Tuning an antibody Fv against a Kitasatospora purpeofusca ML domain protein

The target is an ML domain-containing protein from Kitasatospora purpeofusca, possibly just one domain of it. The site is a set of strands and loops that mixes hydrophobic side chains with lysines and an arginine.

Target sequence: MSEIWQNAGTADDDFAVQSATCTPYPVVKDTTVTFTLTGTLQRAITGGTADLKVKYGIITVAKESTALTAAAAGPYTASATLALAAESPSGAYLAQVSVVDQNGKQIAAVNVEFRVS

Starting Fv: VH: QVQLVQSGAEVKETGESLNISCKVSGNSFTGAAMSWVRQMPGNGLEWMGRIDLFDSETNYRPSFQGHVTISADKSTSTAYLQWRSLKASDTAMYYCARDELLTLPDGDELLTIIIWGQGTMVTVSS VL: EIVMTQSPLTLPVTPGAPASISCRSSQSLLHFNGYTYLDWYLQKPGQSPQLLIYLVSNRFSGVPDRFSGSGSGTDFTLKISRVEAEDVGVYYCMQNLEPTDFGQGTRLEIK

Predicted structure:
Amino acid sequence: MSEIWQNAGTADDDFAVQSATCTPYPVVKDTTVTFTLTGTLQRAITGGTADLKVKYGIITVAKESTALTAAAAGPYTASATLALAAESPSGAYLAQVSVVDQNGKQIAAVNVEFRVS
Amino acid sequence: QVQLVQSGAEVKETGESLNISCKVSGNSFTGAAMSWVRQMPGNGLEWMGRIDLFDSETNYRPSFQGHVTISADKSTSTAYLQWRSLKASDTAMYYCARDELLTLPDGDELLTIIIWGQGTMVTVSS
Amino acid sequence: EIVMTQSPLTLPVTPGAPASISCRSSQSLLHFNGYTYLDWYLQKPGQSPQLLIYLVSNRFSGVPDRFSGSGSGTDFTLKISRVEAEDVGVYYCMQNLEPTDFGQGTRLEIK
């Protein structure tokens, strides 16, 4: 039913991701797709970005950055968005999301596999 | 019709620099990757590396890392293969190759290498 | 990195006879999308390579039906049911997964 995600970070990451999803589902062309990472911050952050790179096979088809909301340690949600063009190919895609804090340090990374139809 | 037109044959000496080109005509330069492939005399095809035409990210076969540079200029729809210092073992035919979309029976689309340039012969004398 | 190994490296064939070329990869070529990224190319004498078979068994547009591909995982085969003079050249398997690599090539010759 849903997309498949995998942790692509390390145990030292300050954002411990417990789930990643994409919406809307099913993913269709000519829409905005949101990737939502839910988990726990081990340390407070004052900002940063969720950096998205989308692959179709070996080809990059999109890169986007979404600003992070500042938060104390504890439950946290980061998101990244993709504007999916009408001419986008149908098939299987890979979203690589890297979460980076105010200091440029990667605090999480995930891979999200999804299909476009 | 997408076509790949490569720069002409080169005769060089060991230690010289070289830049050969591959110009894309017809289609959009975005949403595809361009590979360079070496064929030494009497030998098979060797993939050298690829440039992702969306963000100019490159990936190299390890044996070519640091020896060649792959780049692209979107304004001229041209990809490049560059050497700072040629070796005699660089004598070879060099092809550029580009992915194109194929539509599968199930409606999925797939990129694979379909279009090849005519090749650029590089001869390096010692 | 995925190593691609072809056999035989030279294949002399009598015109009209079948030919079979093997390609083995050091790792599975099955992608998470369900497709197996193994393609076959032919380089005729003096020409650039041309696509014959993509995704193991699909003939590219214009390729005669005497060419067929099969296999899965790490073992793949290209077959030519009846070799013709125009089939002379070097055949390459190629994986397009990590990120790309060719087999050594199989030179098909008419004997």
């Amino acid at each position: 039913m849903s997309e498949i995600w995998q942790n692509a970070g390390t145990a030292d990451d300050d954002f411990a991701v417990q789930s990643a999803t994409c919406t809307p589902y099913p993913v269709v062309k000519d829409t905005t797709v949101t990737f939502t990472l839910t988990g726990t911050l081990q340390r407070a952050i004052t900002g940063g970005t969720a950096d998205l790179k989308v692959k179709y096979g070996i080809i990059t088809v999109a890169k986007e950055s979404t600003a992070l909301t500042a938060a104390a340690a504890g439950p946290y949600t980061a998101s990244a968005t993709l504007a999916l063009a009408a001419e986008s190919p149908s098939g299987a895609y890979l979203a690589q999301v890297s979460v980076v804090d105010q200091n440029g340090k990667q605090i999480a990374a995930v891979n999200v596999e999804f299909r476009v139809s | 019709q997408v076509q790949l037109v490569q720069s002409g044959a080169e005769v060089k000496e060991t230690g010289e620099s070289l830049n050969i080109s591959c110009k894309v005509s017809g289609n959009s330069f975005t949403g595809a990757a361009m590979s360079w492939v070496r064929q030494m005399p009497g030998n098979g095809l060797e993939w050298m590396g690829r440039i992702d035409l969306f963000d100019s990210e490159t990936n190299y076969r390890p044996s070519f890392q640091g020896h060649v540079t792959i780049s692209a200029d979107k304004s001229t729809s041209t990809a490049y293969l560059q050497w700072r210092s040629l070796k005699a073992s660089d004598t070879a035919m060099y092809y550029c190759a580009r992915d194109e979309l194929l539509t599968l029976p199930d409606g999925d689309e797939l990129l694979t290498i379909i279009i090849w340039g005519q090749g650029t012969m590089v001869t390096v004398s010692s | 990195e995925i190593v691609m190994t072809q056999s035989p490296l030279t294949l002399p064939v009598t015109p009209g006879a079948p030919a079979s070329i093997s390609c083995r990869s050091s790792q599975s070529l099955l992608h998470f999308n369900g497709y197996t990224y193994l393609d076959w190319y032919l380089q005729k004498p003096g020409q650039s390579p041309q696509l014959l078979i993509y995704l193991v068994s699909n003939r590219f547009s214009g390729v005669p039906d005497r060419f067929s591909g099969s296999g899965s995982g790490t073992d793949f085969t290209l077959k030519i049911s009846r070799v013709e003079a125009e089939d002379v050249g070097v055949y390459y398997c190629m994986q397009n997964l990590e990120p790309t690599d060719f087999g050594q090539g199989t030179r098909l010759e008419i004997k």

Every structure and outcome here is computed, and none has been measured. Binder residues carry HC or LC for the heavy or light chain, unprefixed residues are the target's, and numbering is sequential along each chain.

At the start, HC CDR2 lies along the target from I58 to K63, HC CDR3 reaches Y56 and the loop from P89 to G91, and LC F32 rests on L94 and E113. Each design is made from the best so far, the incumbent, and compared with it.

Design 1 is HC D55S + LC F32N, and predicted binding is reduced. HC D55 forms a salt bridge with K63 that serine cannot make, and asparagine lacks the ring that LC F32 sets against L94 and E113. Either loss could matter, but the variant cannot be placed reliably on the target.

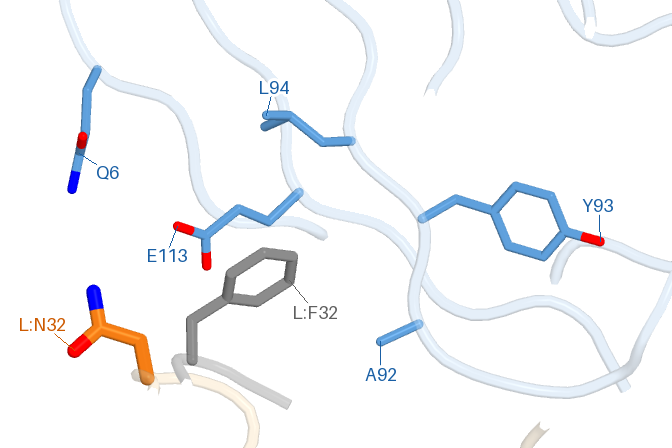
LC F32N laid onto the earlier pose near target Q6, L94 and E113, with the old side chain gray, the new one orange and target residues blue. Only one of the repeated predictions is pictured each time, with dashes for its possible hydrogen bonds; the discussion ignores those that don't recur across predictions.

With HC A33H + HC F54L + HC D55E, design 2, the modelled interaction gets weaker. In the incumbent, HC A33 sits at the edge of I58 and I59, HC F54 covers T60, V61 and A62, and HC D55 pairs with K63. No dependable complex emerges, so crowding by histidine, loss of the flat ring and an overlong acid are only possible explanations.

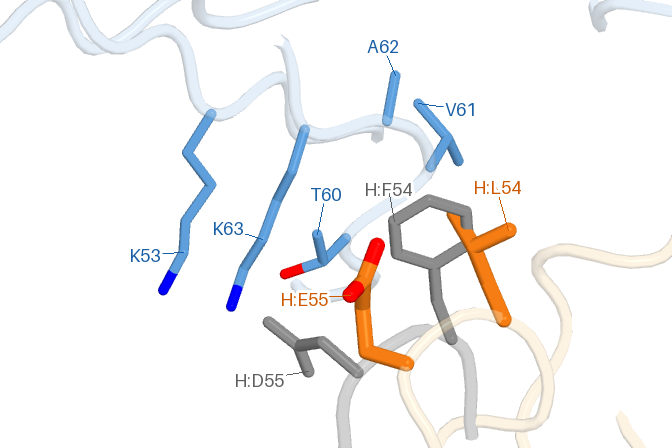
HC F54L and HC D55E with target K53 and T60 through K63.

Design 3 makes HC D108N + HC E109A + HC L111A in CDR3, and predicted binding is improved. HC N108 gives up the aspartate's salt bridge to R115, instead touching S90 and hydrogen bonding to the G91 backbone. HC A109 loses the glutamate's bonds to S90 but keeps its own backbone bond to Y56 and lies against Y56 and P89. HC A111 retains I59 while releasing Y56.

Nearby, HC G107 gains a backbone-to-backbone bond with S90, HC L101 meets I59 and HC D55 adds a bridge to K53, though CDR2 loses some contact with T60 and V61. Less bulk and charge may let CDR3 settle better. All three replacements carry forward.

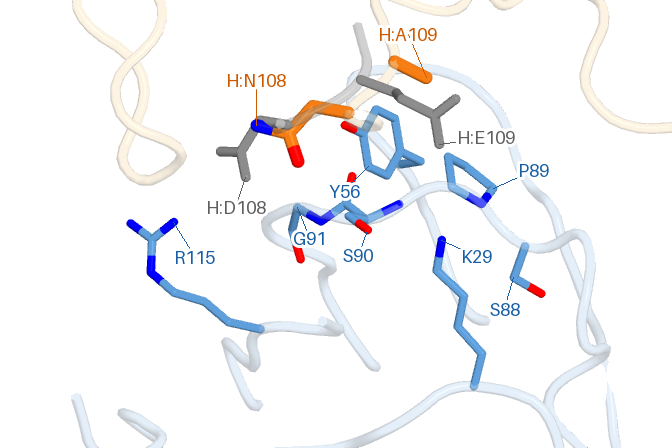
HC E109A and HC D108N with target Y56, P89, S90, G91 and R115.

HC G31R + HC P105E + LC G34R, design 4, makes the modelled interaction much stronger. Where HC G31 only grazes I59 and T60, arginine is long enough to lie against V61. LC R34 just reaches R115 from a previously idle position, and HC 105 has no lasting contact as either residue. HC F54 regains V61, HC L101 meets P89, and HC A111 moves from I59 to Y56. Better coverage of V61 is a plausible contributor, but the credit cannot be divided. This becomes the incumbent.

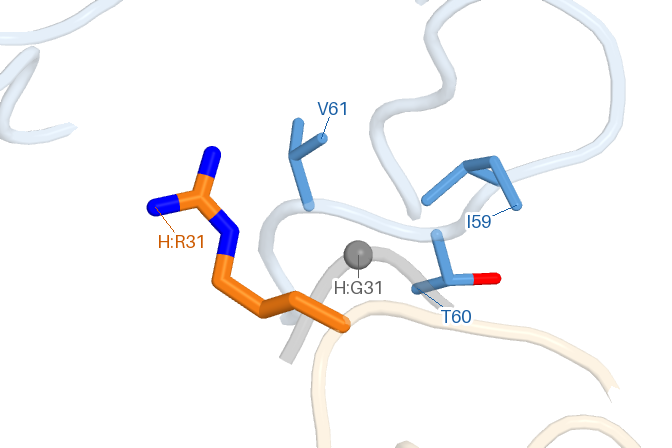
HC G31R with target I59, T60 and V61.

In design 5, HC F54V + HC A111L + LC N33D, predicted binding is greatly reduced. The complex is too uncertain to read new contacts from. Valine probably cannot span T60 through K63 as HC F54 does, and leucine restores bulk where HC A111 meets Y56. LC N33 bonds to R115 through its backbone, so that bond has no need of an acidic side chain.

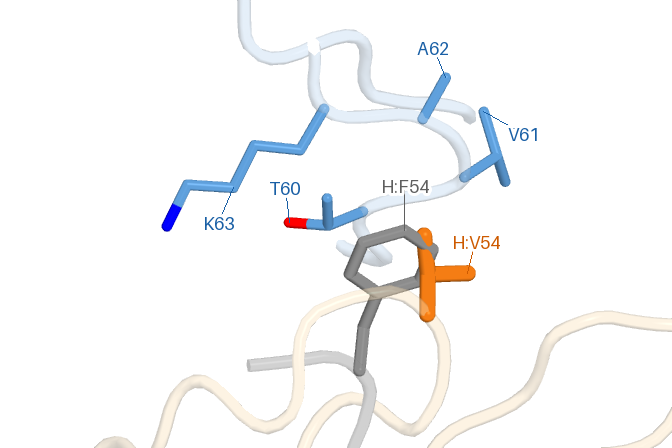
HC F54V with target T60, V61, A62 and K63.

Design 6, HC R50L + HC N108S + HC A109W, gives a much weaker modelled interaction. The shorter residues at HC 50 and HC 108 only skim I58 and S90, where their predecessors sit snugly. HC W109 keeps alanine's contacts with Y56 and P89, but the HC G107 bond to S90 disappears, as do the contacts of HC L101 with P89 and HC F54 with V61. The large indole may be displacing its neighbours.

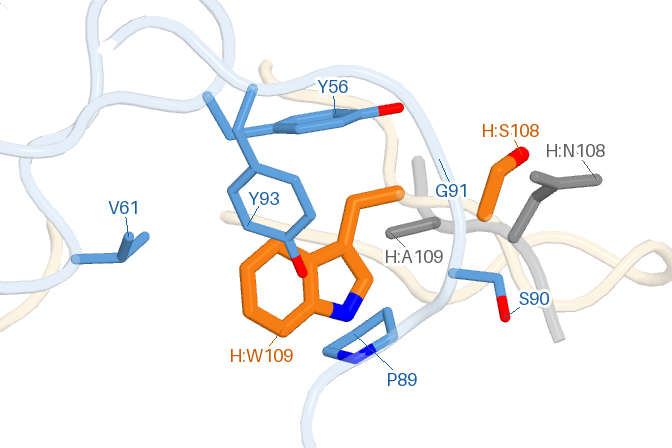
HC A109W and HC N108S with target Y56, P89, S90 and G91.

For design 7, HC A33V + LC N33Q + LC Y37F, predicted binding is sharply reduced. HC V33 engages I58 and I59 more fully than alanine, but LC Q33 loses the backbone bond to R115 and LC F37 loses tyrosine's contact with G57. The binder shifts, separating HC R50 from I58, HC L101 from P89 and HC G107 from S90. A local hydrophobic gain apparently cannot offset these wider losses.

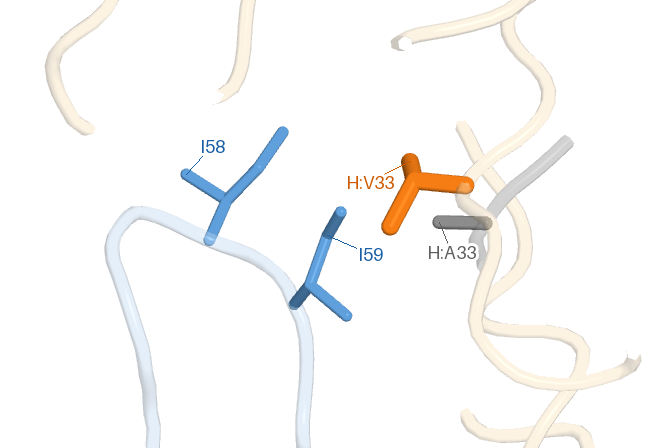
HC A33V with target I58 and I59.

Design 8 combines HC A32Y + HC D99E, and the modelled interaction gets far weaker. HC A32 lies at the fringe of I59, and HC D99 rests against I58. Both replacements are larger and might crowd this isoleucine pair, though there is no trustworthy structure to confirm it.

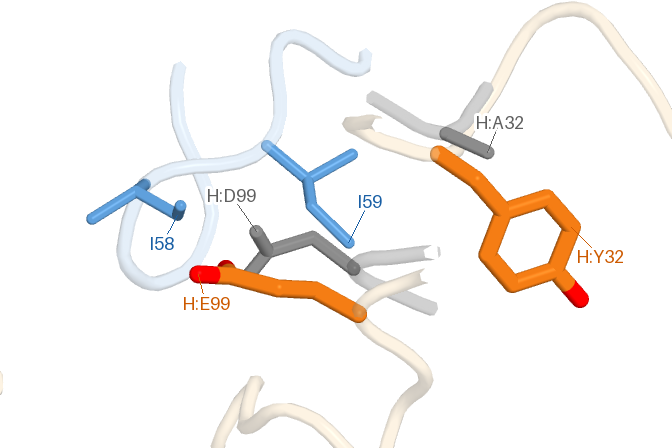
HC D99E and HC A32Y with target I58 and I59.

HC D99E + LC L30Q is design 9, and predicted binding is again greatly reduced. Glutamate still touches I58, and LC 30 has no stable contact before or after. The losses lie elsewhere: HC F54 leaves V61, HC A111 leaves Y56 and LC F32 leaves I4. Contacts at the replaced positions do not explain the drop.

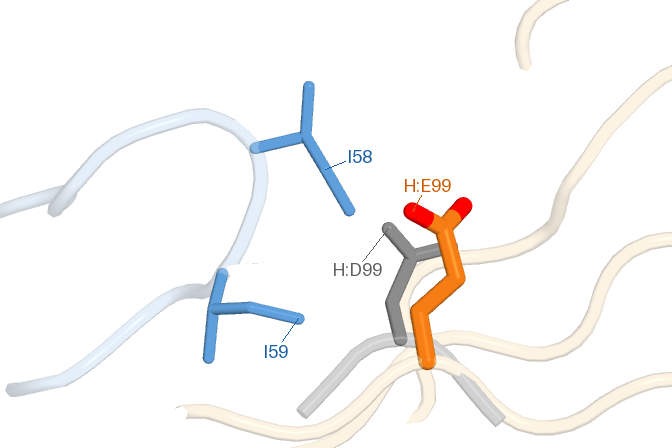
HC D99E with target I58 and I59.

With HC D99E + LC F32Y in design 10, the modelled interaction gets weaker. HC E99 keeps I58. The incumbent's LC F32 nestles among I4, W5, Q6, L94 and N111 through E113, whereas tyrosine retains only E113, suggesting that its hydroxyl fits this patch poorly. HC N108 gains a bond to the G91 backbone, but HC L101 loses P89, HC A111 loses Y56 and LC N33 loses R115.

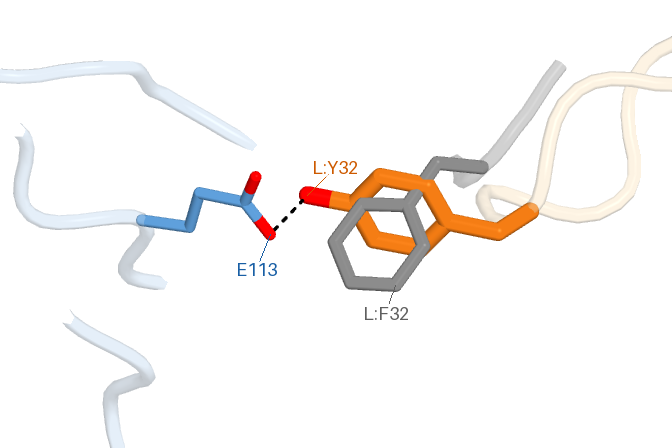
LC F32Y beside target E113, with the old binder laid onto the new pose.

Design 11 carries HC D55T + HC D99G + LC F32N, and predicted binding is reduced. HC T55 touches T60 in place of the salt bridges to K53 and K63. HC G99 gives up I58 and only brushes I59, while LC N32 keeps faint contact with I4 and E113. LC Y35 also loses its bond to A92, and LC Y37 leaves G57. Lost charge pairing and lost nonpolar contact could both contribute.

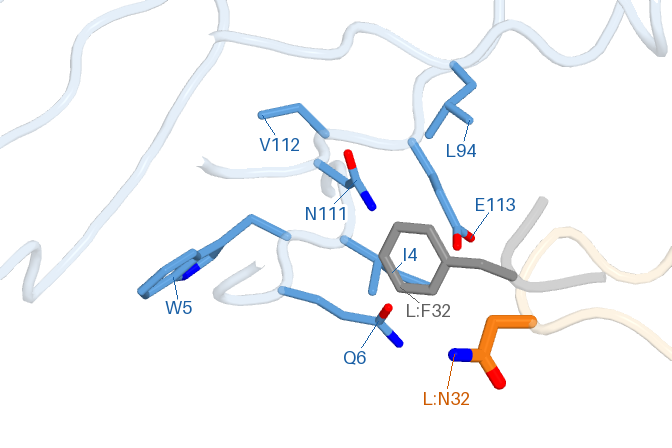
LC F32N with target I4 through Q6, L94 and N111 through E113.

HC F54P + HC E100Q + LC Y37I, design 12, leaves the modelled interaction much weaker. It removes the rings facing T60 through K63 and G57, and neutralises HC E100, which hardly reaches I59. Proline might also distort CDR2, but the binder's placement is too doubtful to tell.

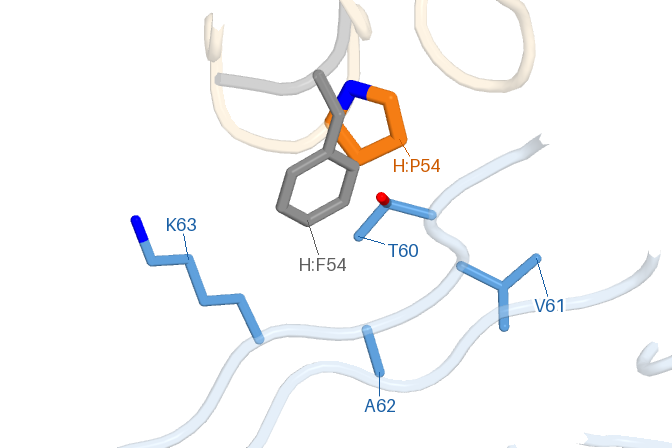
HC F54P with target T60 through K63.

Design 13 is LC Y35Q + LC L97N, and predicted binding is improved. LC Q35 stays against A92, although tyrosine's hydrogen bond to that backbone is gone. LC N97 lightly touches I58, where leucine has no lasting contact. The benefit may come through their neighbours, since LC R34 now meets I4 and LC E98 forms a salt bridge with K55. Both replacements join the incumbent.

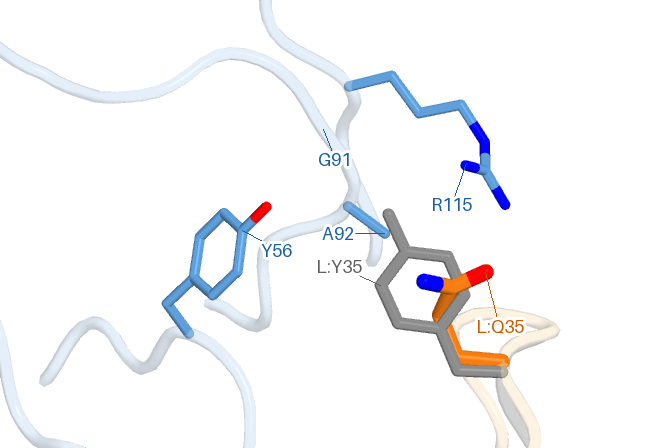
LC Y35Q with target Y56, G91, A92 and R115.

In design 14, HC A111L + LC E98Q, the modelled interaction gets weaker. Leucine extends alanine's Y56 contact to G57 and I59, and the heavy chain gains contacts elsewhere with I59, T60 and E87. However, neutral LC Q98 loses the K55 bridge and only grazes I58. HC D52 loses a bridge to K53, HC A109 its bond to Y56 and LC F32 its contact with I4. Those losses seem to outweigh the added contact.

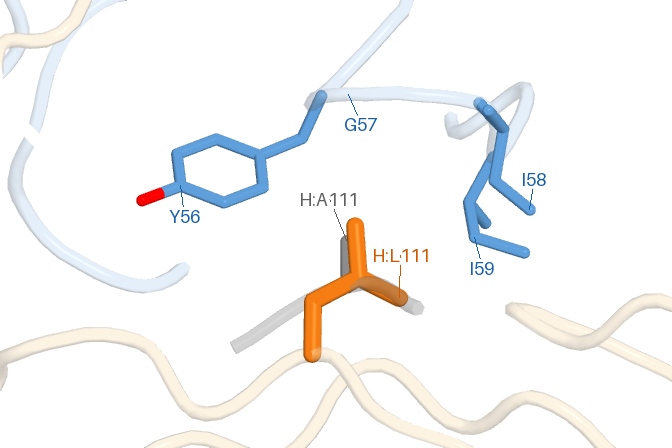
HC A111L with target Y56 through I59.

Design 15 brings HC E100L + LC N33T + LC E98Q, with reduced predicted binding. LC T33 preserves asparagine's contacts with A92, E113 and R115 and adds L94, while HC L100 loses a marginal touch on I59. HC CDR3 rearranges around V61, P89 and S90, and LC Q35 leaves A92. As in design 14, the LC E98 bridge to K55 and the HC D52 bridge to K53 vanish, making lysine pairing a reasonable suspect.

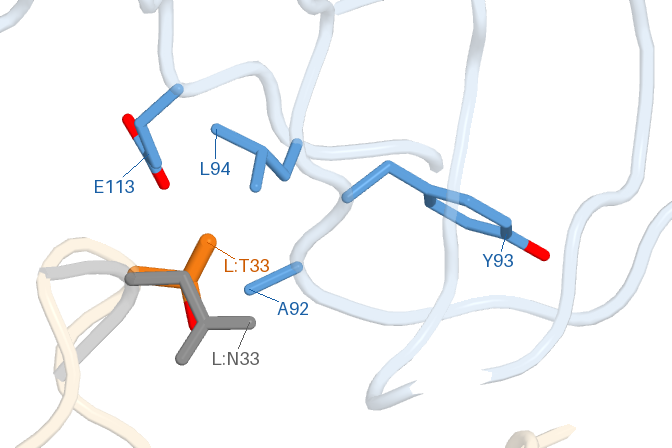
LC N33T with target A92, Y93, L94 and E113.

With HC R31L + HC F54N + HC G107A, design 16, predicted binding is greatly reduced. HC R31 lies on V61 and hydrogen bonds to its backbone, whereas leucine only skims I59. HC N54 bonds to the T60 backbone but gives up the ring's contact with T60, A62 and K63. HC A107 loses the S90 bond, perhaps because the loop needs glycine's flexibility. HC D52 also parts from K53, and HC L101 from P89.

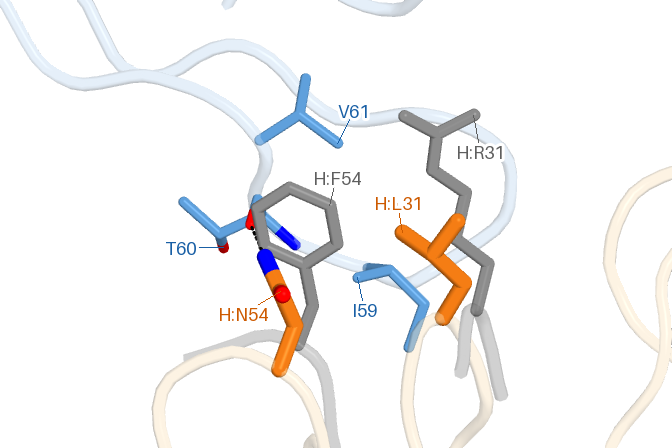
HC F54N and HC R31L with target I59, T60 and V61, the old binder laid onto the new pose.

The best overall is design 13, with a confidently modelled interface and predicted binding much improved over the start. It carries HC G31R + HC P105E + HC D108N + HC E109A + HC L111A + LC G34R + LC Y35Q + LC L97N.

Final Fv: VH: QVQLVQSGAEVKETGESLNISCKVSGNSFTRAAMSWVRQMPGNGLEWMGRIDLFDSETNYRPSFQGHVTISADKSTSTAYLQWRSLKASDTAMYYCARDELLTLEDGNALATIIIWGQGTMVTVSS VL: EIVMTQSPLTLPVTPGAPASISCRSSQSLLHFNRQTYLDWYLQKPGQSPQLLIYLVSNRFSGVPDRFSGSGSGTDFTLKISRVEAEDVGVYYCMQNNEPTDFGQGTRLEIK

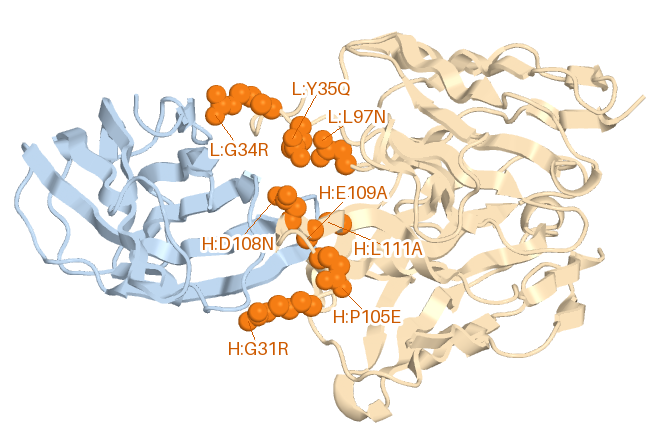
The whole final complex, with the target pale blue, the binder pale orange and side chains that differ from the start as orange spheres.

Because every replacement comes with others, preferences at single positions are inferences. The predictions favor phenylalanine at two places: HC F54 along T60, A62 and K63, and LC F32 in the patch around I4, L94 and E113. They also favor acids facing the lysines, with HC D52, HC D55 and HC E57 at K53, HC D55 at K63 and LC E98 at K55. Arginine suits HC 31, reaching V61, and LC 34, which ends up paired with E113 despite the nearby positive charge of R115.

Around the target's loops, the models favor HC R50 and HC D99 against I58, LC Y37 against G57, and LC N33 and LC Q35 against A92. In HC CDR3 they prefer small residues, HC G107, HC A109 and HC A111, which together with HC L101 fit against Y56 and P89 and make backbone bonds to Y56 and S90. They argue against adding bulk at those small positions or beside I58 and I59, lengthening HC D99, replacing either phenylalanine, or neutralising the acids that face the lysines.